The surface covered by the binder, a nanobody, lay where the two ends of the target chain came together: an N-terminal stretch of loop and short helix, a C-terminal strand, and a neighbouring strand and loop. The target was an ASPIC/UnbV domain-containing protein from Chlamydiia.

Target sequence: MNINFNDLPWHDANLKYIHIDRSDPGNQDIVKILVEWPDGLASIIEFHDCYALKANMNFGIVANESILAAECLMDSDELNLIHSKWLKMGAKLKSLKCFSINTNSTNSTIDIFAKSYEIKDFHSE

Starting nanobody: QLQLVESGGGLVQAGGSMRLSCAASRNIRTALMGWHRQAPGKQRELVAKIILTNTNYADSVKGRFTISRDNTKNTVYLQMNSLKVEDTAVYYCAAVFSSDNTDYWGQGTQVTVSS

A model of the two together, with the target as the first chain:
């Protein structure tokens, strides 16, 4: 069995926060998101070896950041631009993916360019 | 390390019901949990899986079997209804975590459906 990012219960989950940890660039390039799933329980999704974060957030809309969809993309225009940039610098990136999240009510978009992710328990207190 | 222990198997008449349990030695809330089965002379096949709130079933068991999880007990269940002789197999609990992608397996429990 393999965990597929696309098979997580993204629809109607709520994005609660985004946390960026570049405290040791090159060795610590992490984006974390807190997701409240439709059953009301929460997890942290931790993205490792991040190369970019592109977010378009609509905070003026007073609504939960309810997720419409999320998917892992192996190919996108933005991913190709990142690959081209690093190739010009003499490096070919391997295993880089685009983790794309779109919200419903707020119409926000979040693209995380990372090599891998991990699902962790969240303890609120 | 994760240990998985299945229980609840046995003999049941066709049309009957049975519930399997899989107790885990640690927190399984973020794991992909699954039930697989292996009939004599056949390959092991996926029966049902659950990740967070999402469930999936093999076509042969849809509408008859239900996978569920009790996170407070670190236990996964397989409720099997309208059992058929073809459901006779050893049933295995399996788990995988995003952190290591290692498949963890229980020892299995025999389910025998008699006509």
């Amino acid at each position: 069995m393999n965990i597929n990012f696309n098979d997580l219960p993204w629809h109607d989950a709520n994005l609660k926060y985004i946390h960026i940890d570049r405290s040791d660039p090159g060795n610590q390039d992490i984006v974390k998101i807190l997701v409240e799933w439709p059953d009301g329980l929460a997890s942290i999704i931790e993205f490792h070896d991040c190369y970019a974060l592109k977010a378009n957030m609509n905070f003026g809309i007073v609504a939960n950041e309810s997720i419409l969809a999320a998917e892992c993309l192996m190919d996108s225009d933005e991913l190709n631009l990142i690959h081209s940039k690093w190739l010009k610098m003499g490096a070919k990136l391997k295993s880089l993916k685009c983790f794309s999240i779109n919200t419903n009510s707020t119409n926000s978009t979040i693209d995380i360019f990372a090599k891998s992710y991990e699902i962790k328990d969240f303890h609120s207190e | 390390q994760l240990q998985l222990v299945e229980s609840g198997g046995g003999l049941v008449q066709a049309g009957g019901s049975m519930r399997l349990s899989c107790a885990a030695s640690r927190n399984i809330r973020t794991a992909l949990m699954g039930w697989h089965r292996q009939a004599p002379g056949k390959q092991r096949e996926l029966v049902a899986k659950i990740i967070l709130t999402n469930t999936n079933y093999a076509d042969s068991v849809k509408g008859r079997f239900t996978i569920s999880r009790d996170n407070t007990k670190n236990t996964v269940y397989l409720q099997m209804n309208s059992l058929k002789v073809e459901d006779t197999a050893v049933y295995y609990c399996a788990a995988v975590f995003s952190s290591d992608n290692t498949d963890y397996w229980g020892q299995g429990t025999q389910v025998t459906v008699s006509s």

All structures and binding changes came from computational assessment of predicted interfaces, not from measurement. Residues are numbered sequentially along each chain rather than by an antibody scheme. Each variant was made from, and compared with, the best design up to that point, called the parent sequence.

## Variant 1: S98M+S99H

Both of these CDR3 serines rested against target E118, and S98 also hydrogen-bonded to the backbone of target I119. The predicted binding outlook for S98M+S99H was strongly negative. The variant could not be placed reliably on the target, so no contacts explained the loss, and the starting sequence was kept.

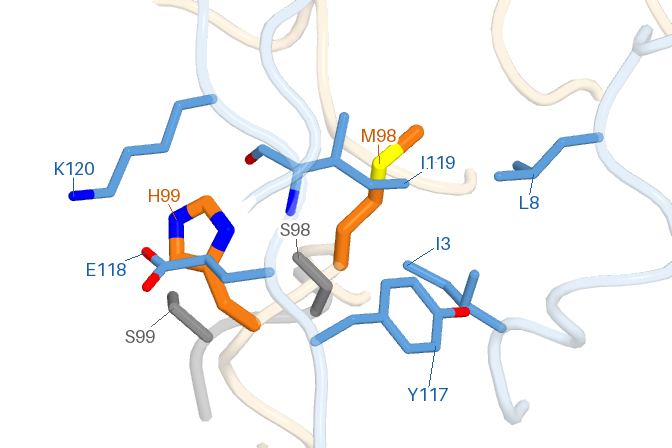
S98M+S99H laid onto the parent's pose near target E118 and I119, with old side chains in gray, new ones in orange and target residues in blue. These views use one predicted model apiece and draw its polar contacts as dashes; the text counts only contacts that most of the models share.

## Variant 2: M33V+A94D

M33 in CDR1 and A94 in CDR3 only grazed target M1. With M33V+A94D, predicted affinity improved over the parent sequence, and both changes were carried forward. V33 remained marginal, but D94 now packed against M1, and binder T53 reached target P9. An acidic side chain may suit the positively charged amino terminus at M1, although this variant did not separate the two changes.

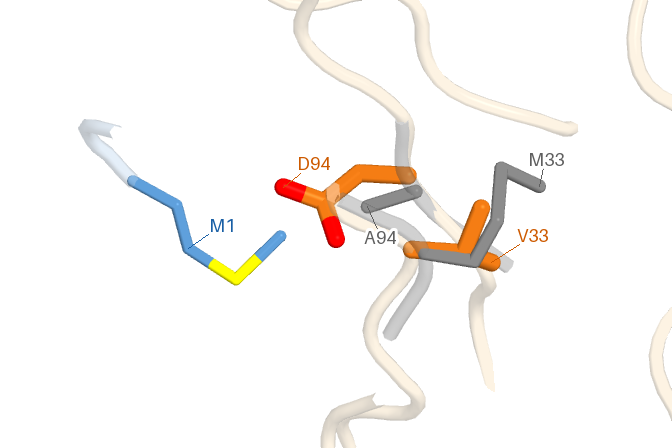
M33V+A94D beside target M1.

## Variant 3: L32Y

L32 in CDR1 lay against target M1 and I3. Between L32Y and the parent sequence, the modelled binding advantage went to the variant, which was adopted. Y32 contacted target I3 and N4 and hydrogen-bonded to the N4 backbone and target Y117, suggesting that its hydroxyl linked the two ends of the target as leucine could not. In CDR2, K49 gained a salt bridge to target D7, while I51 and L52 met target D7 and L8, respectively. Binder N27, H36 and T53 lost contacts.

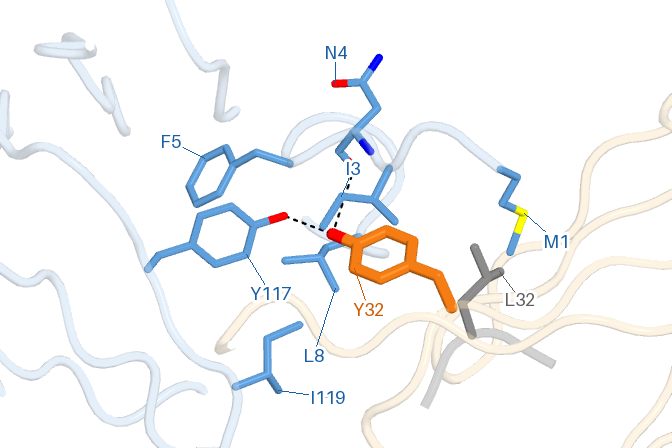
L32Y among target I3, N4 and Y117.

## Variant 4: N54S

N54 in CDR2 touched target D7 and P9 and hydrogen-bonded to the D7 backbone. The computed binding outlook for N54S was positive, and the change was retained. Serine preserved the hydrogen bond and the P9 contact but no longer packed against D7. No added contact explained the gain; perhaps the shorter side chain made the same bond with less crowding.

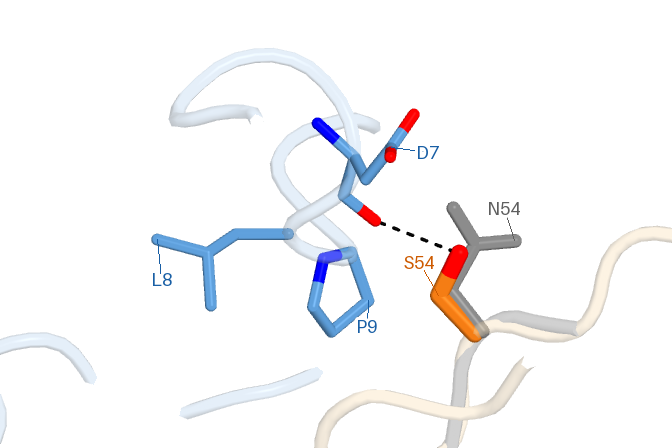
N54S next to target D7, L8 and P9.

## Variant 5: Y32L+S54V

Binder Y32 bridged target N4 and Y117, while S54 bonded to the target D7 backbone. Under Y32L+S54V, expected affinity diminished, and the parent sequence stood. L32 returned to target M1 and I3, and V54 touched only target P9. Both positions lost their hydrogen bonds, and binder K49 lost its salt bridge. New contacts elsewhere apparently did not compensate, though neither change could be blamed alone.

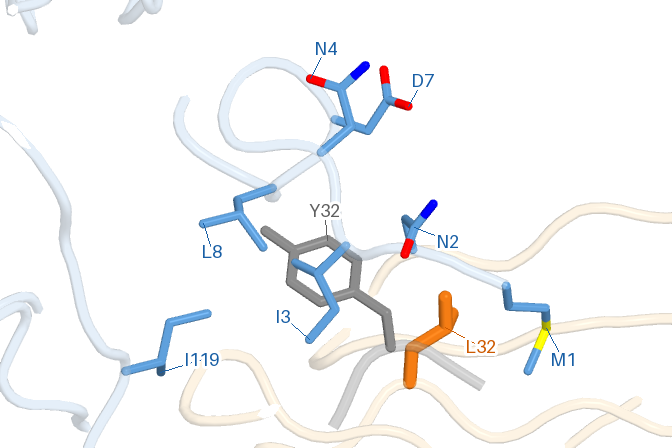
The Y32L change near target M1, I3 and N4.

## Variant 6: K49N

K49 in CDR2 lay against target M1 and paired with target D7. Against K49N, the parent sequence held a large advantage in predicted binding. No dependable pose emerged. Asparagine, being short and neutral, presumably could not replace lysine's reach or its attraction to the aspartate.

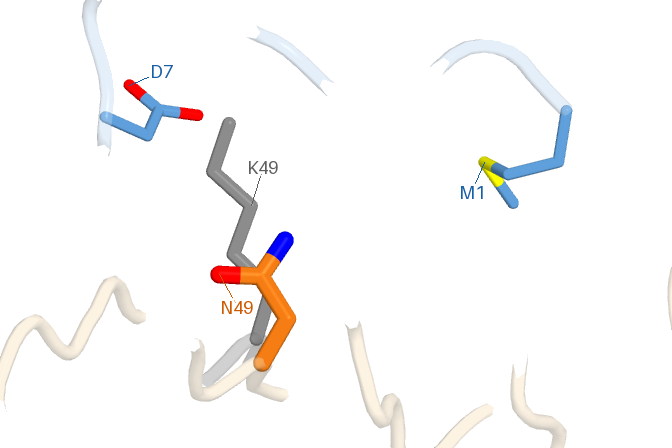
K49N with target M1 and D7.

## Variant 7: D94A

Binder D94 packed against target M1 and hydrogen-bonded to its backbone. For the reversion D94A, the modelled binding outlook was strongly negative, so aspartate stayed. Alanine scarcely reached M1, and although binder H36 and V96 now met that residue, K49 lost it and S98 lost its bond to the target Y117 backbone. Because V33 was unchanged, this variant isolated the value of D94, which probably lay in anchoring the target's terminus.

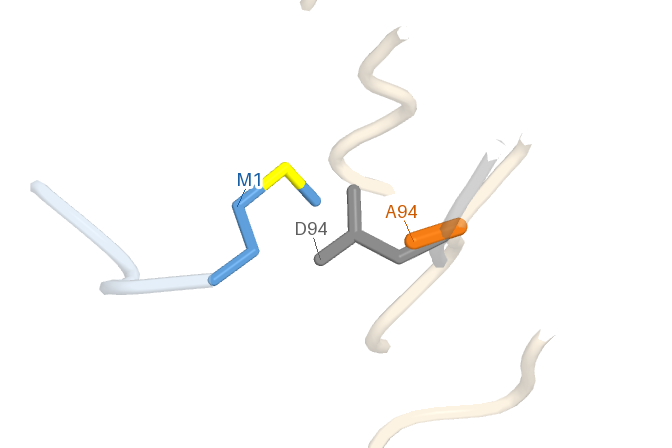
D94A beside target M1.

## Variant 8: D103V

D103 in CDR3 also hydrogen-bonded to the backbone of target M1. Predicted affinity for D103V fell below that of the parent sequence, and the change was dropped. Valine merely brushed M1, with no other contacts altered. The terminus thus seemed to favor a second polar partner over a hydrophobic neighbour.

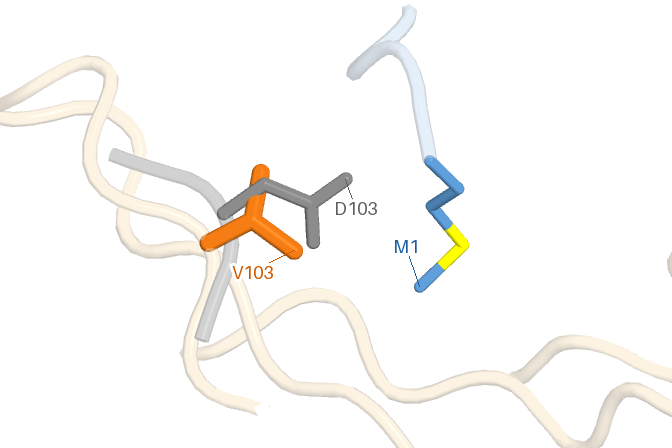
D103V beside target M1.

## Variant 9: T30N+S99R

T30 in CDR1 rested on target I119 and K120, and S99 in CDR3 on target E118. Compared with the parent sequence, T30N+S99R had the advantage in computed binding, and both changes were carried forward. N30 kept the I119 contact and hydrogen-bonded to target D121. R99 formed a salt bridge with E118, reached target H48 and made a backbone-to-backbone hydrogen bond with target Y117. Target I119 meanwhile exchanged contacts with binder Y32 and S98 for one with I51. Both new residues plausibly complemented the acidic strand, but their contributions were not separated.

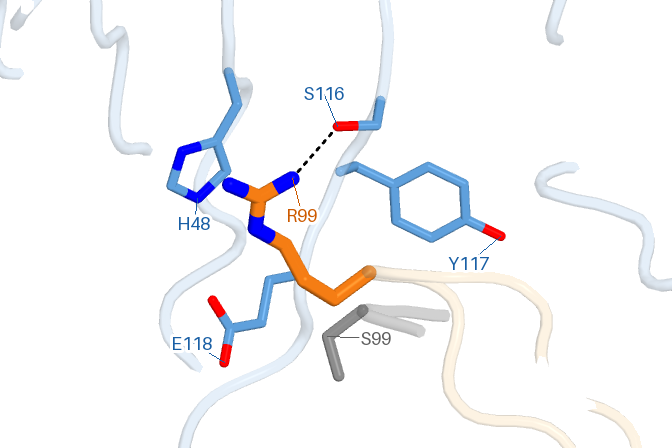
The S99R change near target H48, Y117 and E118.

## Variant 10: S98I

Binder S98 now sat against target Y117 and hydrogen-bonded to its backbone. The expected binding outlook for S98I was sharply negative, and serine was kept. The complex could not be modelled with confidence. A branched side chain without a hydroxyl may have been unable to lie so close to the target strand.

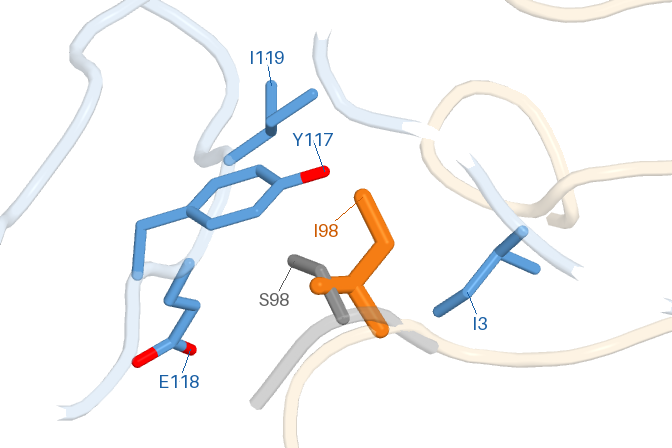
S98I near target I3 and Y117.

## Variant 11: Y32A+V96R

Y32 in CDR1 and V96 in CDR3 both touched target I3, with Y32 also bonding to target N4 and Y117. With Y32A+V96R, predicted affinity dropped far below that of the parent sequence. There was no reliable pose to inspect. Removing the aromatic ring, placing a long charged residue beside hydrophobic I3, or both could have been responsible.

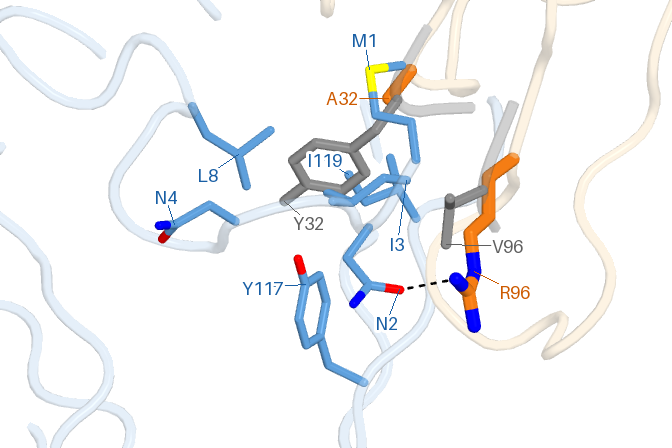
Y32A+V96R around target I3, N4 and Y117.

## Variant 12: L52V

L52 in CDR2 covered a hydrophobic patch formed by target L8, P9 and W37. Set against L52V, the parent sequence was far ahead in modelled binding. Valine retained P9 and W37 but lost L8, suggesting that it was too short to fill the patch. Binder D94 also lost its hydrogen bond to target M1, while N27 and Y32 gained contacts with target D121 and M1, respectively.

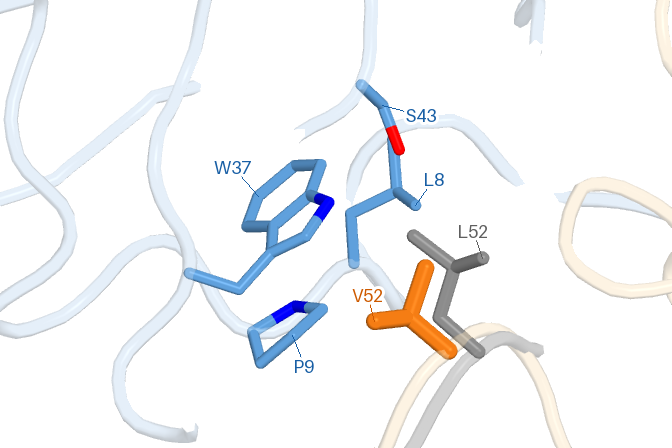
L52V against target L8, P9 and W37.

## Variant 13: Y32L+S54N

This variant restored the starting residues in place of Y32, which bonded to target N4 and Y117, and S54, which bonded to target D7. The predicted binding outlook for Y32L+S54N was strongly negative, and neither reversion was kept. N54 maintained the D7 backbone bond, but L32 only packed against target M1 and I3. As in Variant 5, binder K49 lost its salt bridge, suggesting that tyrosine also helped to seat CDR2.

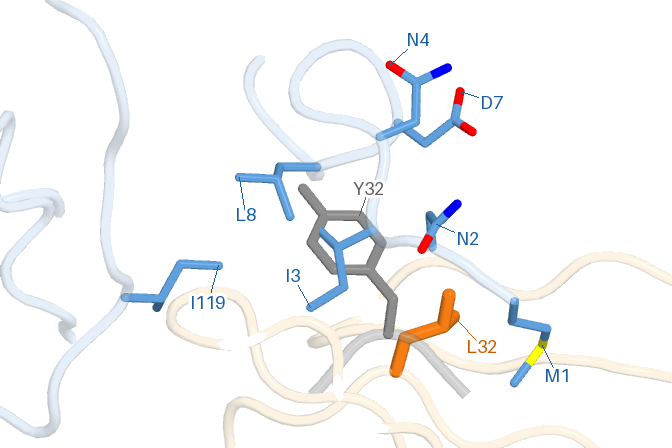
The Y32L change with target M1, I3, N4 and D7.

## Variant 14: N30M+D94R

Binder N30 touched target I119 and bonded to target D121, while D94 held the target M1 backbone. Computed affinity for N30M+D94R was greatly diminished relative to the parent sequence. No trustworthy pose was obtained. Arginine might have been repelled by the amino terminus, and methionine lacked asparagine's hydrogen-bonding amide, but the effects could not be distinguished.

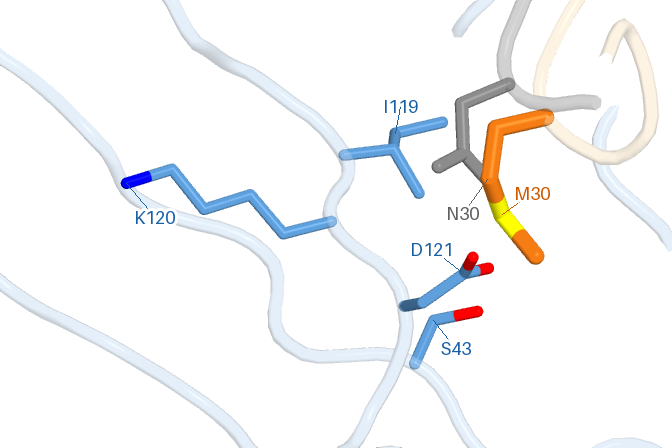
The N30M change near target I119, K120 and D121.

## Variant 15: N56D+S98T

N56 in CDR2 only skimmed target D7, whereas S98 bonded to the target Y117 backbone. Between N56D+S98T and the parent sequence, predicted binding heavily favored the parent. D56 made no stable contact. T98 kept the hydrogen bond and additionally touched target I3, but binder R99 lost its salt bridge to target E118. The extra methyl group may have displaced CDR3, or D56 may have repelled D7.

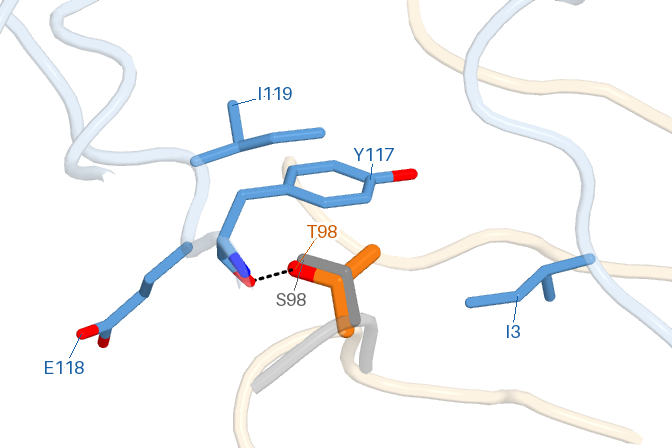
The S98T change among target I3, Y117 and E118.

## Variant 16: V33Y+D103P

Binder V33 hardly met target M1, whose backbone bonded to binder D103. The modelled binding outlook for V33Y+D103P was strongly negative, and the pair was discarded. The pose was too uncertain to assign contacts. Proline removed a carboxylate and could have distorted CDR3, while tyrosine may have been too bulky for its position.

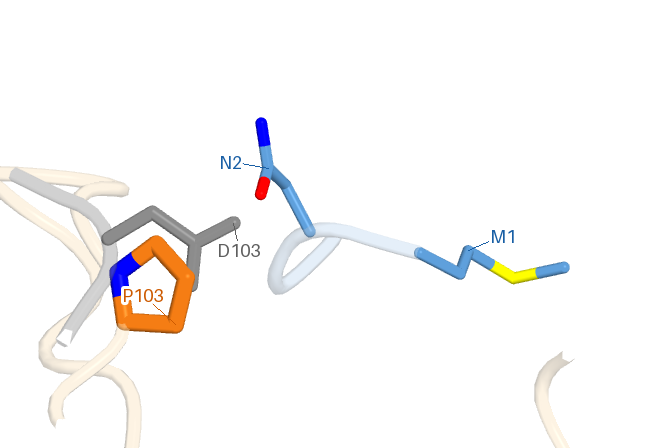
The D103P change beside target M1 and N2.

## Variant 17: S54F

Binder S54 lay against target P9 and bonded to the target D7 backbone. With S54F, expected affinity fell far short of that of the parent sequence. Phenylalanine rested on D7 but lost both original interactions, consistent with a position better suited to a small polar residue.

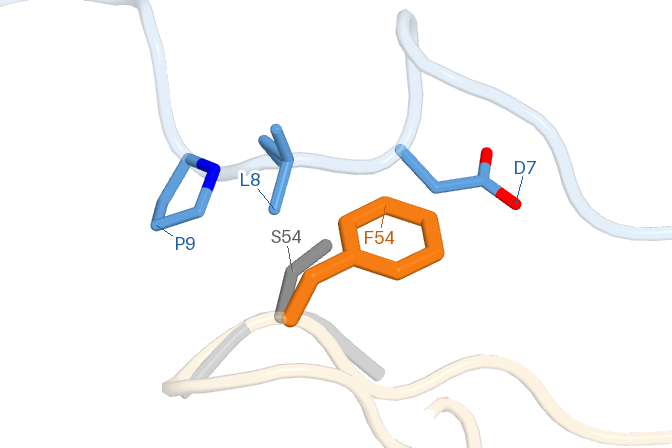
S54F next to target D7, L8 and P9.

## The final design and the target's preferences

The best design was Variant 9, which carried T30N+L32Y+M33V+N54S+A94D+S99R and was predicted to bind far better than the starting nanobody.

Final sequence: QLQLVESGGGLVQAGGSMRLSCAASRNIRNAYVGWHRQAPGKQRELVAKIILTSTNYADSVKGRFTISRDNTKNTVYLQMNSLKVEDTAVYYCDAVFSRDNTDYWGQGTQVTVSS

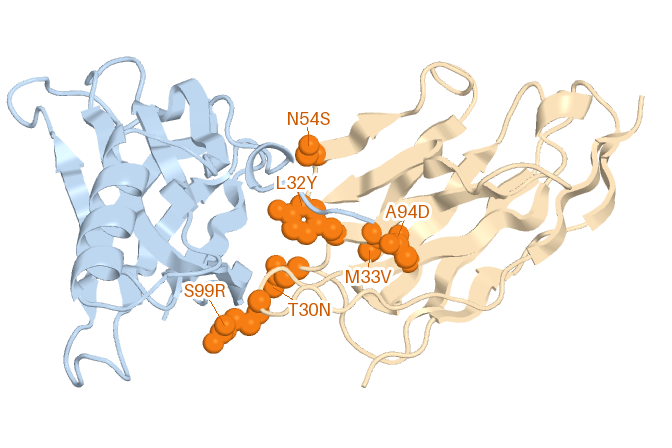
The final complex, with the target in pale blue, the binder in pale orange and side chains that differ from the start as orange spheres.

The predictions favored a binder that engaged both ends of the target chain. At the N-terminal end, they favored aspartates at binder positions 94 and 103 for the target M1 backbone, although this preference might not transfer to a longer protein in which M1 is not the terminus. In CDR2 they favored lysine at 49 for target D7, leucine at 52 for target L8, P9 and W37, and a small polar serine at 54. Tyrosine at 32 connected this region to the C-terminal strand, where serine at 98 and the jointly introduced N30 and R99 supplied polar partners for target Y117, D121 and E118.

The clearest changes to avoid were removing the charged side chains at binder positions 49, 94 or 103, shortening L52, and placing bulky hydrophobic residues at 54 or 98. Every variant that replaced Y32 also fared worse, though always alongside another change.